The target is a homing nuclease.

Target sequence: MKEMWLKLDNNYSVSNLGRVKSFLKNSGGNILKQSTDNYGYKRVGIKGQDGKWKIVQVHRLVAKLFCDGQFEGAVVNHLDEDKSNNNFLNLKWCTLKENNNYGTAIERMRNKKSQPIYSLNPINGEVTFYKSMTEAEKQGYHSGHISACCKGKQRTHKGLSWHKI

Starting binder sequence: MKLRFTIRLRASPDDQAVFRSFLRQHRRLRRQFPPGSPAQDLLELAGFGIHTEILPDVLAAPPGDTITATIDIDDDAGVVRLRRRLRRA

This is the structural model for those sequences.
């Protein structure tokens, strides 16, 4: 997955993969070292707009910027139960009592061992998703070549690059 | 069943606003279908594709430029296609 950065404020950016960058020391930014609390959540120190330092949970920063469905009183859940995995696809806003739906389709497909894949046309930028290798085969593509593309052993198959999610 | 949707993304220096606009439009599309339905699942794949393959281009584009993402769902085939079109300001 490509790493994407969004600005939290003028001093910090957060990536969709769970990294935090500070621009306080230089314009190129520094990746912040993360600590782990007693419950396993990753944390970083950031300087607030008031000039005061605070410790914040990384998964909440990622979910705030990259995940739909935030509401008052919501908490952020790790879908794979690995609190160190702060990829946005693993995060969901929910109550303590309920499980909200955004992002769960990919997890359901992985749990059924139905590996979704996609192709990218480098000429026109068209992206095509297939629920699994079987659907791509029905469209005339060769699963062995697709697998080689996904593993980086082959650049293209039928003029397309191929990727796992 | 075959369905077509669009999401319009306008480049802006406010990258959070660009991303929130994407999330809002994507949510409106998803809510047209029951949770967990095949069409909603394909819309989630489309959202992932826009996030990874289109939004970086929007965030890098000159302010005012737009990229329109067309989402073509073939529910029976289990396939979704994303096409993009750039319009310069």
């Amino acid at each position: 997955m490509k790493e994407m950065w969004l600005k939290l404020d003028n001093n910090y950016s957060v990536s969709n993969l769970g990294r935090v960058k500070s621009f306080l020391k230089n314009s190129g930014g520094n990746i912040l070292k993360q600590s782990t609390d007693n419950y396993g959540y990753k944390r970083v120190g950031i300087k607030g707009q008031d000039g005061k330092w605070k410790i914040v949970q990384v998964h909440r920063l990622v979910a705030k910027l990259f995940c739909d469905g935030q509401f008052e009183g919501a908490v952020v859940n790790h879908l794979d139960e690995d609190k160190s995995n702060n990829n946005f696809l693993n995060l969901k806003w929910c109550t303590l009592k309920e499980n909200n739906n955004y992002g769960t389709a990919i997890e359901r497909m992985r749990n059924k061992k139905s590996q979704p894949i996609y192709s990218l046309n480098p000429i026109n930028g068209e992206v095509t998703f297939y629920k699994s290798m079987t659907e791509a085969e029905k469209q005339g593509y060769h699963s062995g070549h697709i697998s080689a593309c996904c593993k980086g052993k082959q650049r293209t198959h039928k003029g397309l690059s191929w990727h796992k999610i | 069943m075959k369905l077509r949707f669009t999401i319009r993304l306008r480049a802006s220096p406010d990258d959070q606003a660009v991303f929130r606009s994407f999330l809002r439009q994507h949510r409106r599309l998803r809510r047209q279908f029951p949770p967990g339905s095949p069409a909603q699942d394909l819309l989630e794949l489309a959202g992932f594709g826009i996030h990874t393959e289109i939004l970086p281009d929007v965030l890098a584009a000159p302010p005012g430029d737009t990229i329109t993402a067309t989402i073509d769902i073939d529910d029976d085939a289990g396939v979704v296609r994303l096409r993009r079109r750039l319009r310069r300001a």

All structures and outcomes here are computed, and none has been tested by experiment.

## Trial 1: Positions 56, 78 and 84

The starting binder, our first template, receives Pro56 to Val, Gly78 to Asp and Arg84 to Ser. The calculation strongly disfavors the variant and cannot place it reliably. In the template, Pro56 has no lasting contact, but Gly78 and Arg84, in the binder's third strand, hydrogen-bond to the backbone of target Lys131 and Gly125, respectively. Disturbing this strand may be the cause, although no substitution is isolated.

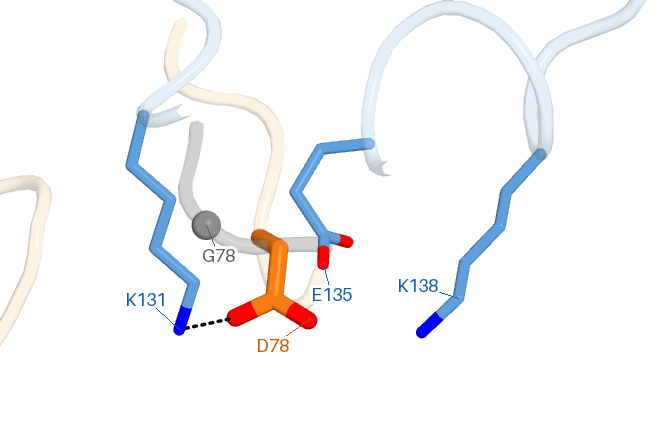
Gly78 to Asp near target Lys131, Glu135 and Lys138, with old side chains in gray, new ones in orange and target residues in blue. Dashes in these pictures mark polar contacts in a single prediction; some don't hold up in repeat predictions, and the text doesn't count them.

## Trial 2: Position 27

Arg27 to Asn, in the binder's first helix, scores level with the template, which stays. Arginine forms a salt bridge with target Asp68, whereas the shorter, neutral asparagine finds no regular partner. The bridge appears dispensable.

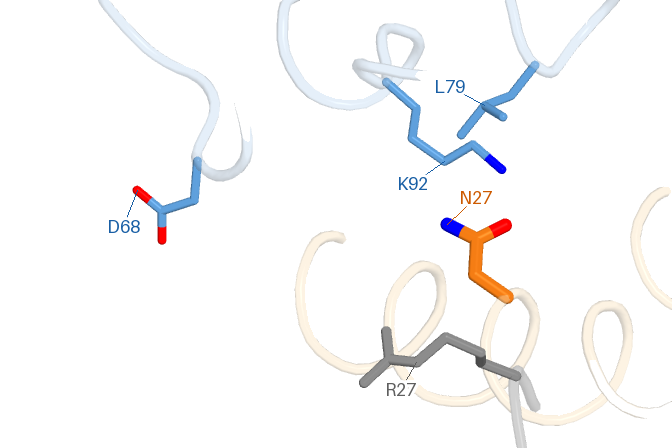
Arg27 to Asn, with target Asp68, Leu79 and Lys92.

## Trial 3: Positions 30 and 81

With Arg30 to His and Arg81 to Phe, the binder is much less likely to bind, by the model. Arg30 originally pairs with target Asp68, and Arg81, in the third strand, lies against target Thr128. Both long, charged side chains give way to rings, but the variant has no dependable pose to show which change matters.

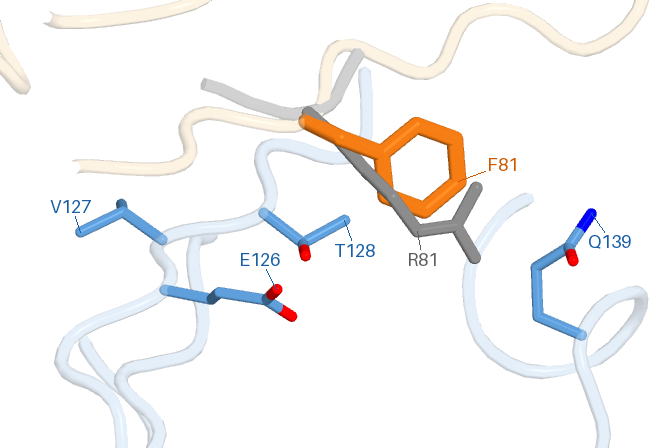
Arg81 to Phe, with target Glu126, Val127, Thr128 and Gln139.

## Trial 4: Positions 51 and 59

His51 to Ile and Leu59 to Tyr, both in the binder's second helix, are together predicted to destabilize the complex. His51 contacts target Met4, Phe66 and Phe88 and hydrogen-bonds to target Asn16. Isoleucine keeps only Met4 and Phe88, and its side chain cannot form a hydrogen bond. Tyr59 adds target Leu6 to leucine's contact with Met4, while binder Asp15 loses target Leu6 and Lys7. Either substitution could be responsible.

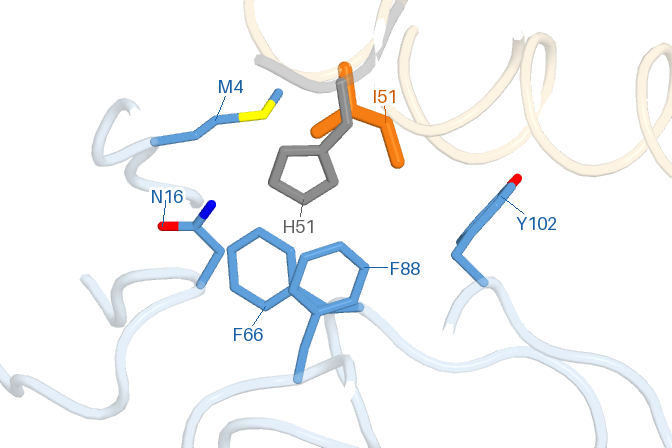
His51 to Ile, with target Met4, Asn16, Phe66, Phe88 and Tyr102.

## Trial 5: Position 59

Leu59 to Met leaves the prediction essentially unchanged and is not retained. Both side chains rest against target Met4, as might be expected of hydrophobic residues of similar size.

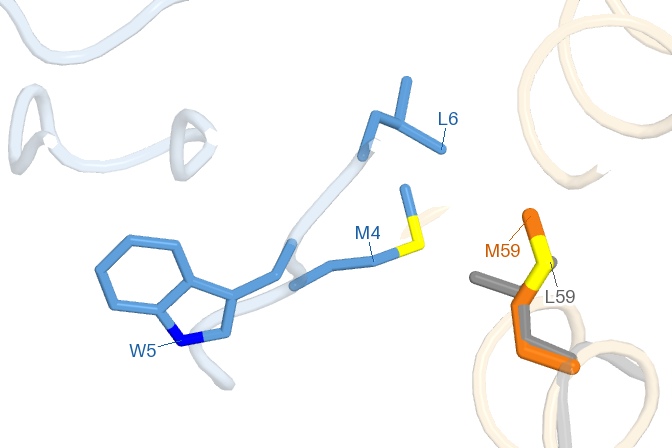
Leu59 to Met, with target Met4, Trp5 and Leu6.

## Trial 6: Positions 19, 23 and 81

The combination of Phe19 to Trp, Leu23 to Asp and Arg81 to Tyr scores below the template. Phe19, in the first helix, normally sits among target Met4, Leu6, Leu65 and Phe66, and Leu23 touches target Asp68. Tryptophan might crowd the hydrophobic patch, and aspartate might repel Asp68. The variant's position is too uncertain to check either idea, or whether Tyr81 keeps arginine's contact with target Thr128.

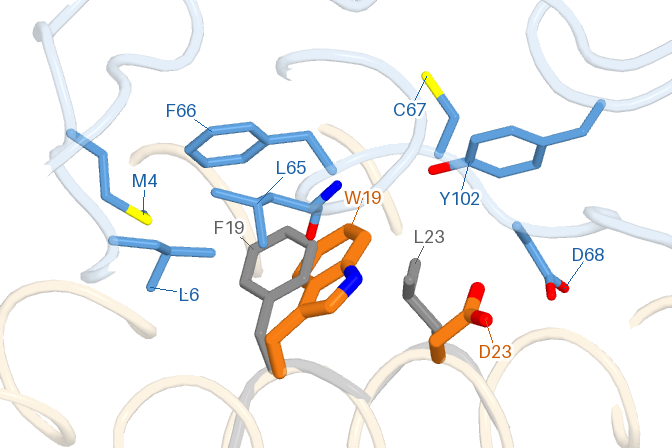
Phe19 to Trp and Leu23 to Asp, laid onto the template's pose near target Met4, Leu6, Leu65, Phe66 and Asp68.

## Trial 7: Positions 15 and 48

Asp15 to Pro with Phe48 to Tyr is neither favored nor disfavored, so the template stands. Proline gives up aspartate's hydrogen bond to the backbone of target Lys7 and only grazes target Leu6. In the second helix, Tyr48 keeps phenylalanine's contacts with target Met1, Leu89, Tyr118, Phe129 and Ile165, but loses Ile106. This largely hydrophobic site seems to accept either ring.

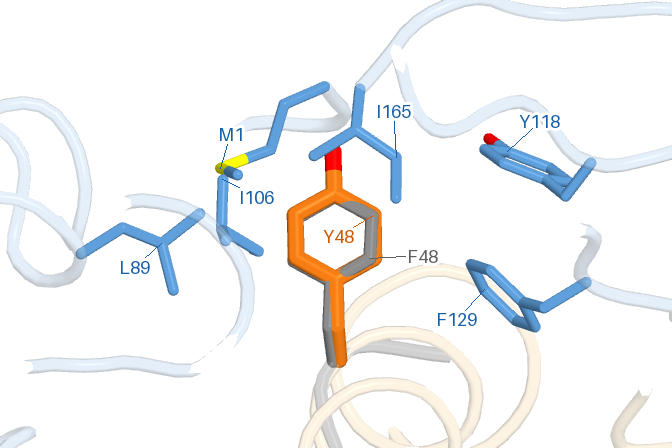
Phe48 to Tyr, with target Met1, Leu89, Ile106, Tyr118, Phe129 and Ile165.

## Trial 8: Position 44

Glu44 to Asp is predicted to stabilize the complex, and the variant becomes the template. Glutamate, in the second helix, touches target Ala105 and hydrogen-bonds to its backbone. Aspartate loses that bond but lies against both Ala105 and target Tyr102. Binder Phe22 and His26 now also meet Tyr102, and binder His51 hydrogen-bonds to it.

The charge is unchanged, so the shorter side chain probably helps by letting the binder close around the tyrosine. This apparently outweighs losing the salt bridge from binder Arg30 to target Asp68 and the hydrogen bond from binder Glu53 to target Tyr118.

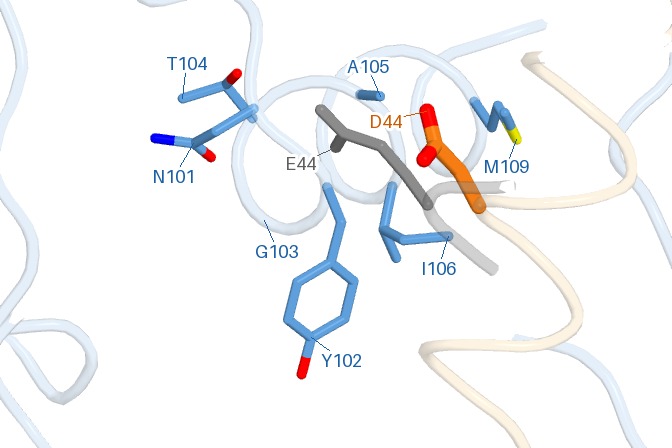
Glu44 to Asp, with target Tyr102, Ala105, Ile106 and Met109.

## Trial 9: Positions 53 and 54

The calculation favors Glu53 to His with Ile54 to Val, and both are carried forward. In the second helix, Glu53 touches only target Val127, whereas histidine also reaches target Tyr118. Neither residue at position 54 makes a sustained contact. A ring fitting against these aromatic and aliphatic side chains is a plausible explanation, though valine could contribute indirectly.

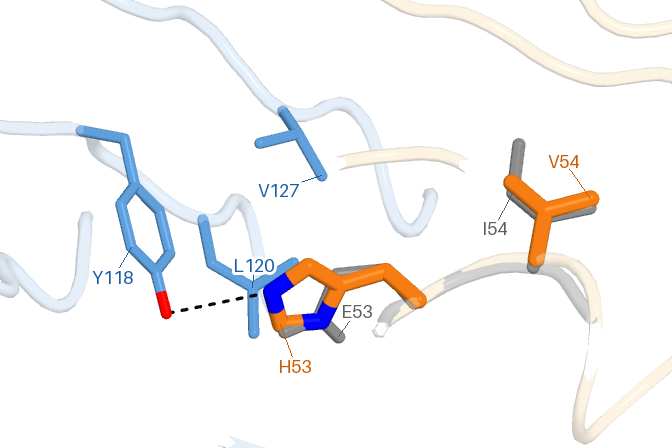
Glu53 to His and Ile54 to Val near target Tyr118, Leu120 and Val127, with the old binder laid onto the new pose.

## Trial 10: Position 53

His53 to Asp scores far below the template. The ring that covers target Tyr118 and Val127 is gone, and no reliable pose emerges. Since glutamate serves here in earlier templates, negative charge alone is an unlikely explanation. Aspartate may be too short to pack while keeping its charge clear of this surface, and it is also a poorer helix former.

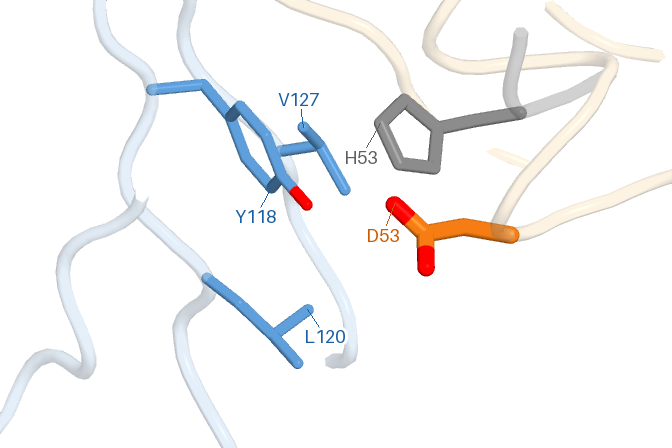
His53 to Asp, with target Tyr118, Leu120 and Val127.

## Trial 11: Positions 23, 51 and 81

Given Leu23 to Arg, His51 to Glu and Arg81 to Tyr, the binder is predicted to bind more weakly. Its pose shifts. Leu23 touches target Tyr102 in the template, but arginine merely brushes target Asn99 and Asn101. Glu51 meets target Lys97 and Tyr102, without histidine's hydrogen bond to Tyr102 or its contacts with target Met4, Phe66 and Phe88. Tyr81 preserves the contact with target Thr128. A looser hold on Tyr102 may explain the decline, but the individual effects cannot be separated.

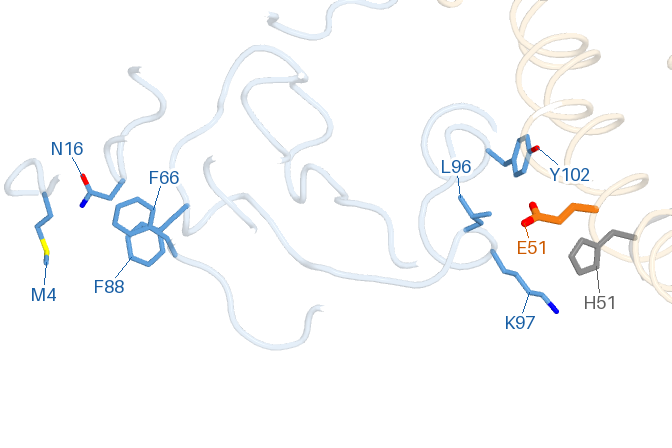
His51 to Glu, with target Met4, Phe66, Phe88, Lys97 and Tyr102.

## Trial 12: Positions 19 and 51

Phe19 to Lys together with His51 to Gln is strongly disfavored by the calculation. Of phenylalanine's partners, target Met4, Leu6 and Phe66, lysine keeps only Met4. Gln51 leaves target Tyr102, lying against target Lys2 and Met4 and hydrogen-bonding to the Lys2 backbone. As the binder moves, its Phe22 and His26 also lose Tyr102, undoing the contacts gained in trial 8. That loss may well account for the result.

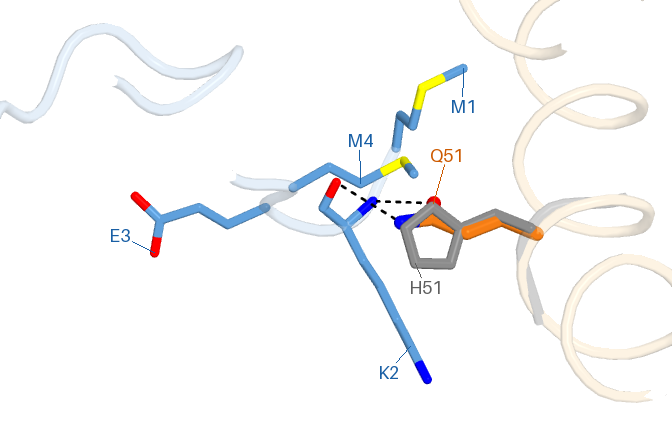
His51 to Gln near target Met1, Lys2, Glu3 and Met4, with the old binder laid onto the new pose.

## Trial 13: Positions 77 and 81

Ala77 to Tyr and Arg81 to Gln make the binder far less likely to bind, by the model. Ala77, in the loop before the third strand, lightly touches target Glu135 and Gln139, and Arg81 rests on target Thr128. A bulky ring or the loss of positive charge could disturb the strand, but no trustworthy pose is available to decide.

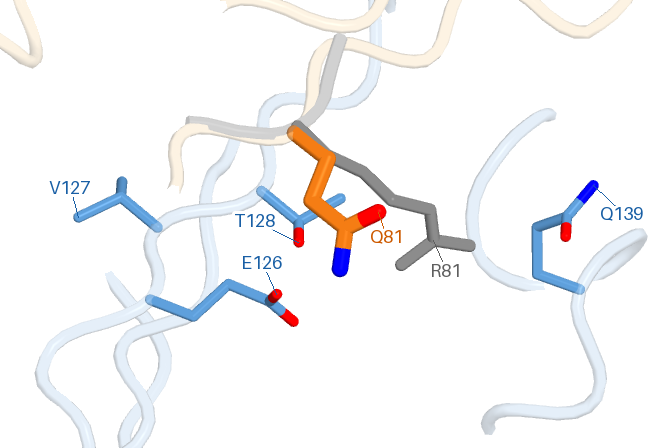
Arg81 to Gln, laid onto the template's pose near target Glu126, Val127, Thr128 and Gln139.

## Trial 14: Position 15

On its own, Asp15 to Pro scores about the same as the template and is set aside. Aspartate skims target Trp5, Leu6 and Lys7, while proline settles against Leu6. Binder Gln16 loses its hydrogen bond to Lys7, and binder Phe19 loses target Met4 and Leu6. These contacts with the target's N-terminal segment seem to contribute little.

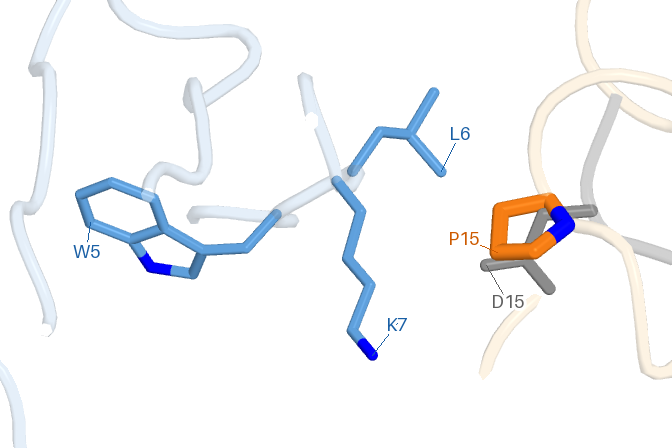
Asp15 to Pro, with target Trp5, Leu6 and Lys7.

## Trial 15: Positions 13, 15 and 51

With Pro13 to Ser, Asp15 to Pro and His51 to Glu, the binder is predicted to bind more tightly and becomes the template. Loop position 13 has no persistent contact before or after, and Pro15 lacks even aspartate's light contacts. In a shifted pose, Glu51 gives up histidine's packing, including that against target Met4, Phe66 and Phe88, but preserves the hydrogen bond to target Tyr102.

The contacts do not readily explain the gain. Pro15 alone is neutral, and Glu51 also appears in the disfavored trial 11, where that bond is absent, so the effect may depend on the combination.

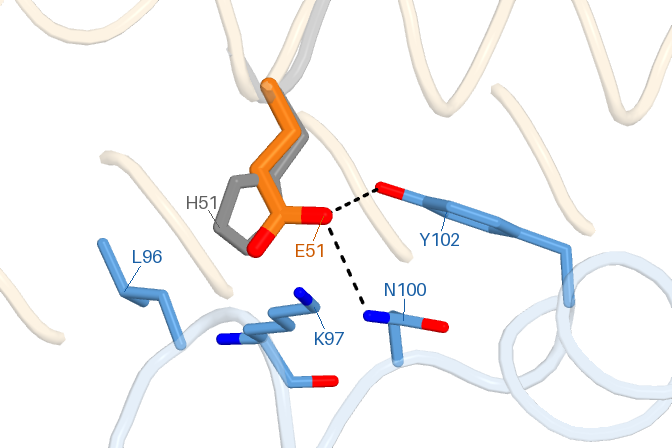
His51 to Glu near target Leu96, Lys97, Asn100 and Tyr102, with the old binder laid onto the new pose.

## Trial 16: Position 49

Gly49 to Phe is predicted to destabilize the complex severely. Glycine, in the second helix, scarcely reaches target Phe129, whereas the new ring contacts target Tyr118, Val127, Phe129 and Ile165. However, binder Leu45 loses target Pro116, binder Phe48 loses Phe129, and binder His53 loses its hydrogen bond to Tyr118. The ring probably wedges into an already close fit, gaining contacts at its neighbors' expense.

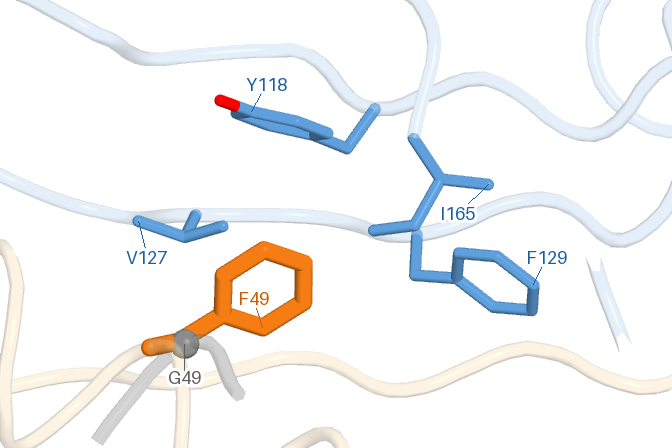
Gly49 to Phe, with target Tyr118, Val127, Phe129 and Ile165.

## What the predictions favor

The best design comes from trial 15 and scores far above the start. It carries Pro13 to Ser, Asp15 to Pro, Glu44 to Asp, His51 to Glu, Glu53 to His and Ile54 to Val, and its interface is modelled with confidence.

Final binder sequence: MKLRFTIRLRASSDPQAVFRSFLRQHRRLRRQFPPGSPAQDLLDLAGFGIETHVLPDVLAAPPGDTITATIDIDDDAGVVRLRRRLRRA

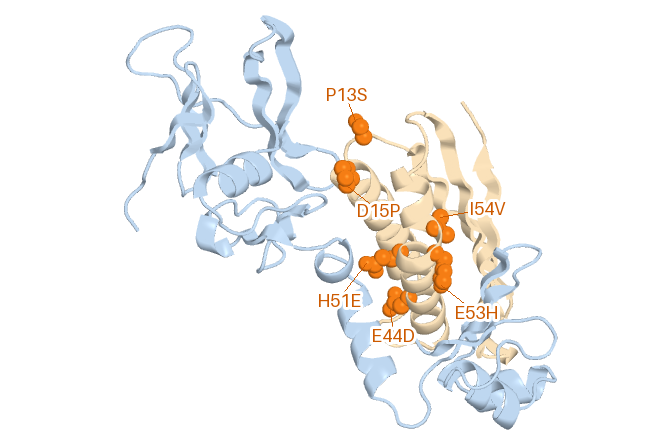
The final complex, with the target in pale blue, the binder in pale orange and side chains that differ from the start as orange spheres.

The predictions favor a binder that surrounds target Tyr102. The binder's Phe22 and His26 rings and its short Asp44 lie against it, while Glu51 and the Gly47 backbone hydrogen-bond to it. Nearby, binder Asp41 forms a salt bridge with target Arg108.

The target surface formed by Ile106, Met109, Pro116, Tyr118, Phe129 and Ile165 suits the binder's hydrophobic Leu45 and aromatic Phe48. Glycine leaves room at position 49, and His53 covers target Tyr118 and Val127.

Binder Gly78, Val80 and Leu82 pair through their backbones with target Lys131, Phe129 and Val127, and Arg81 forms a salt bridge with target Glu126. Every variant replacing Arg81 is disfavored, though always alongside other substitutions, so keeping it is a precaution.

Contacts with the target's N-terminal segment and Asp68 appear expendable. The calculations argue against a bulky ring at binder position 49, aspartate at 53, and combinations that pull the binder off target Tyr102.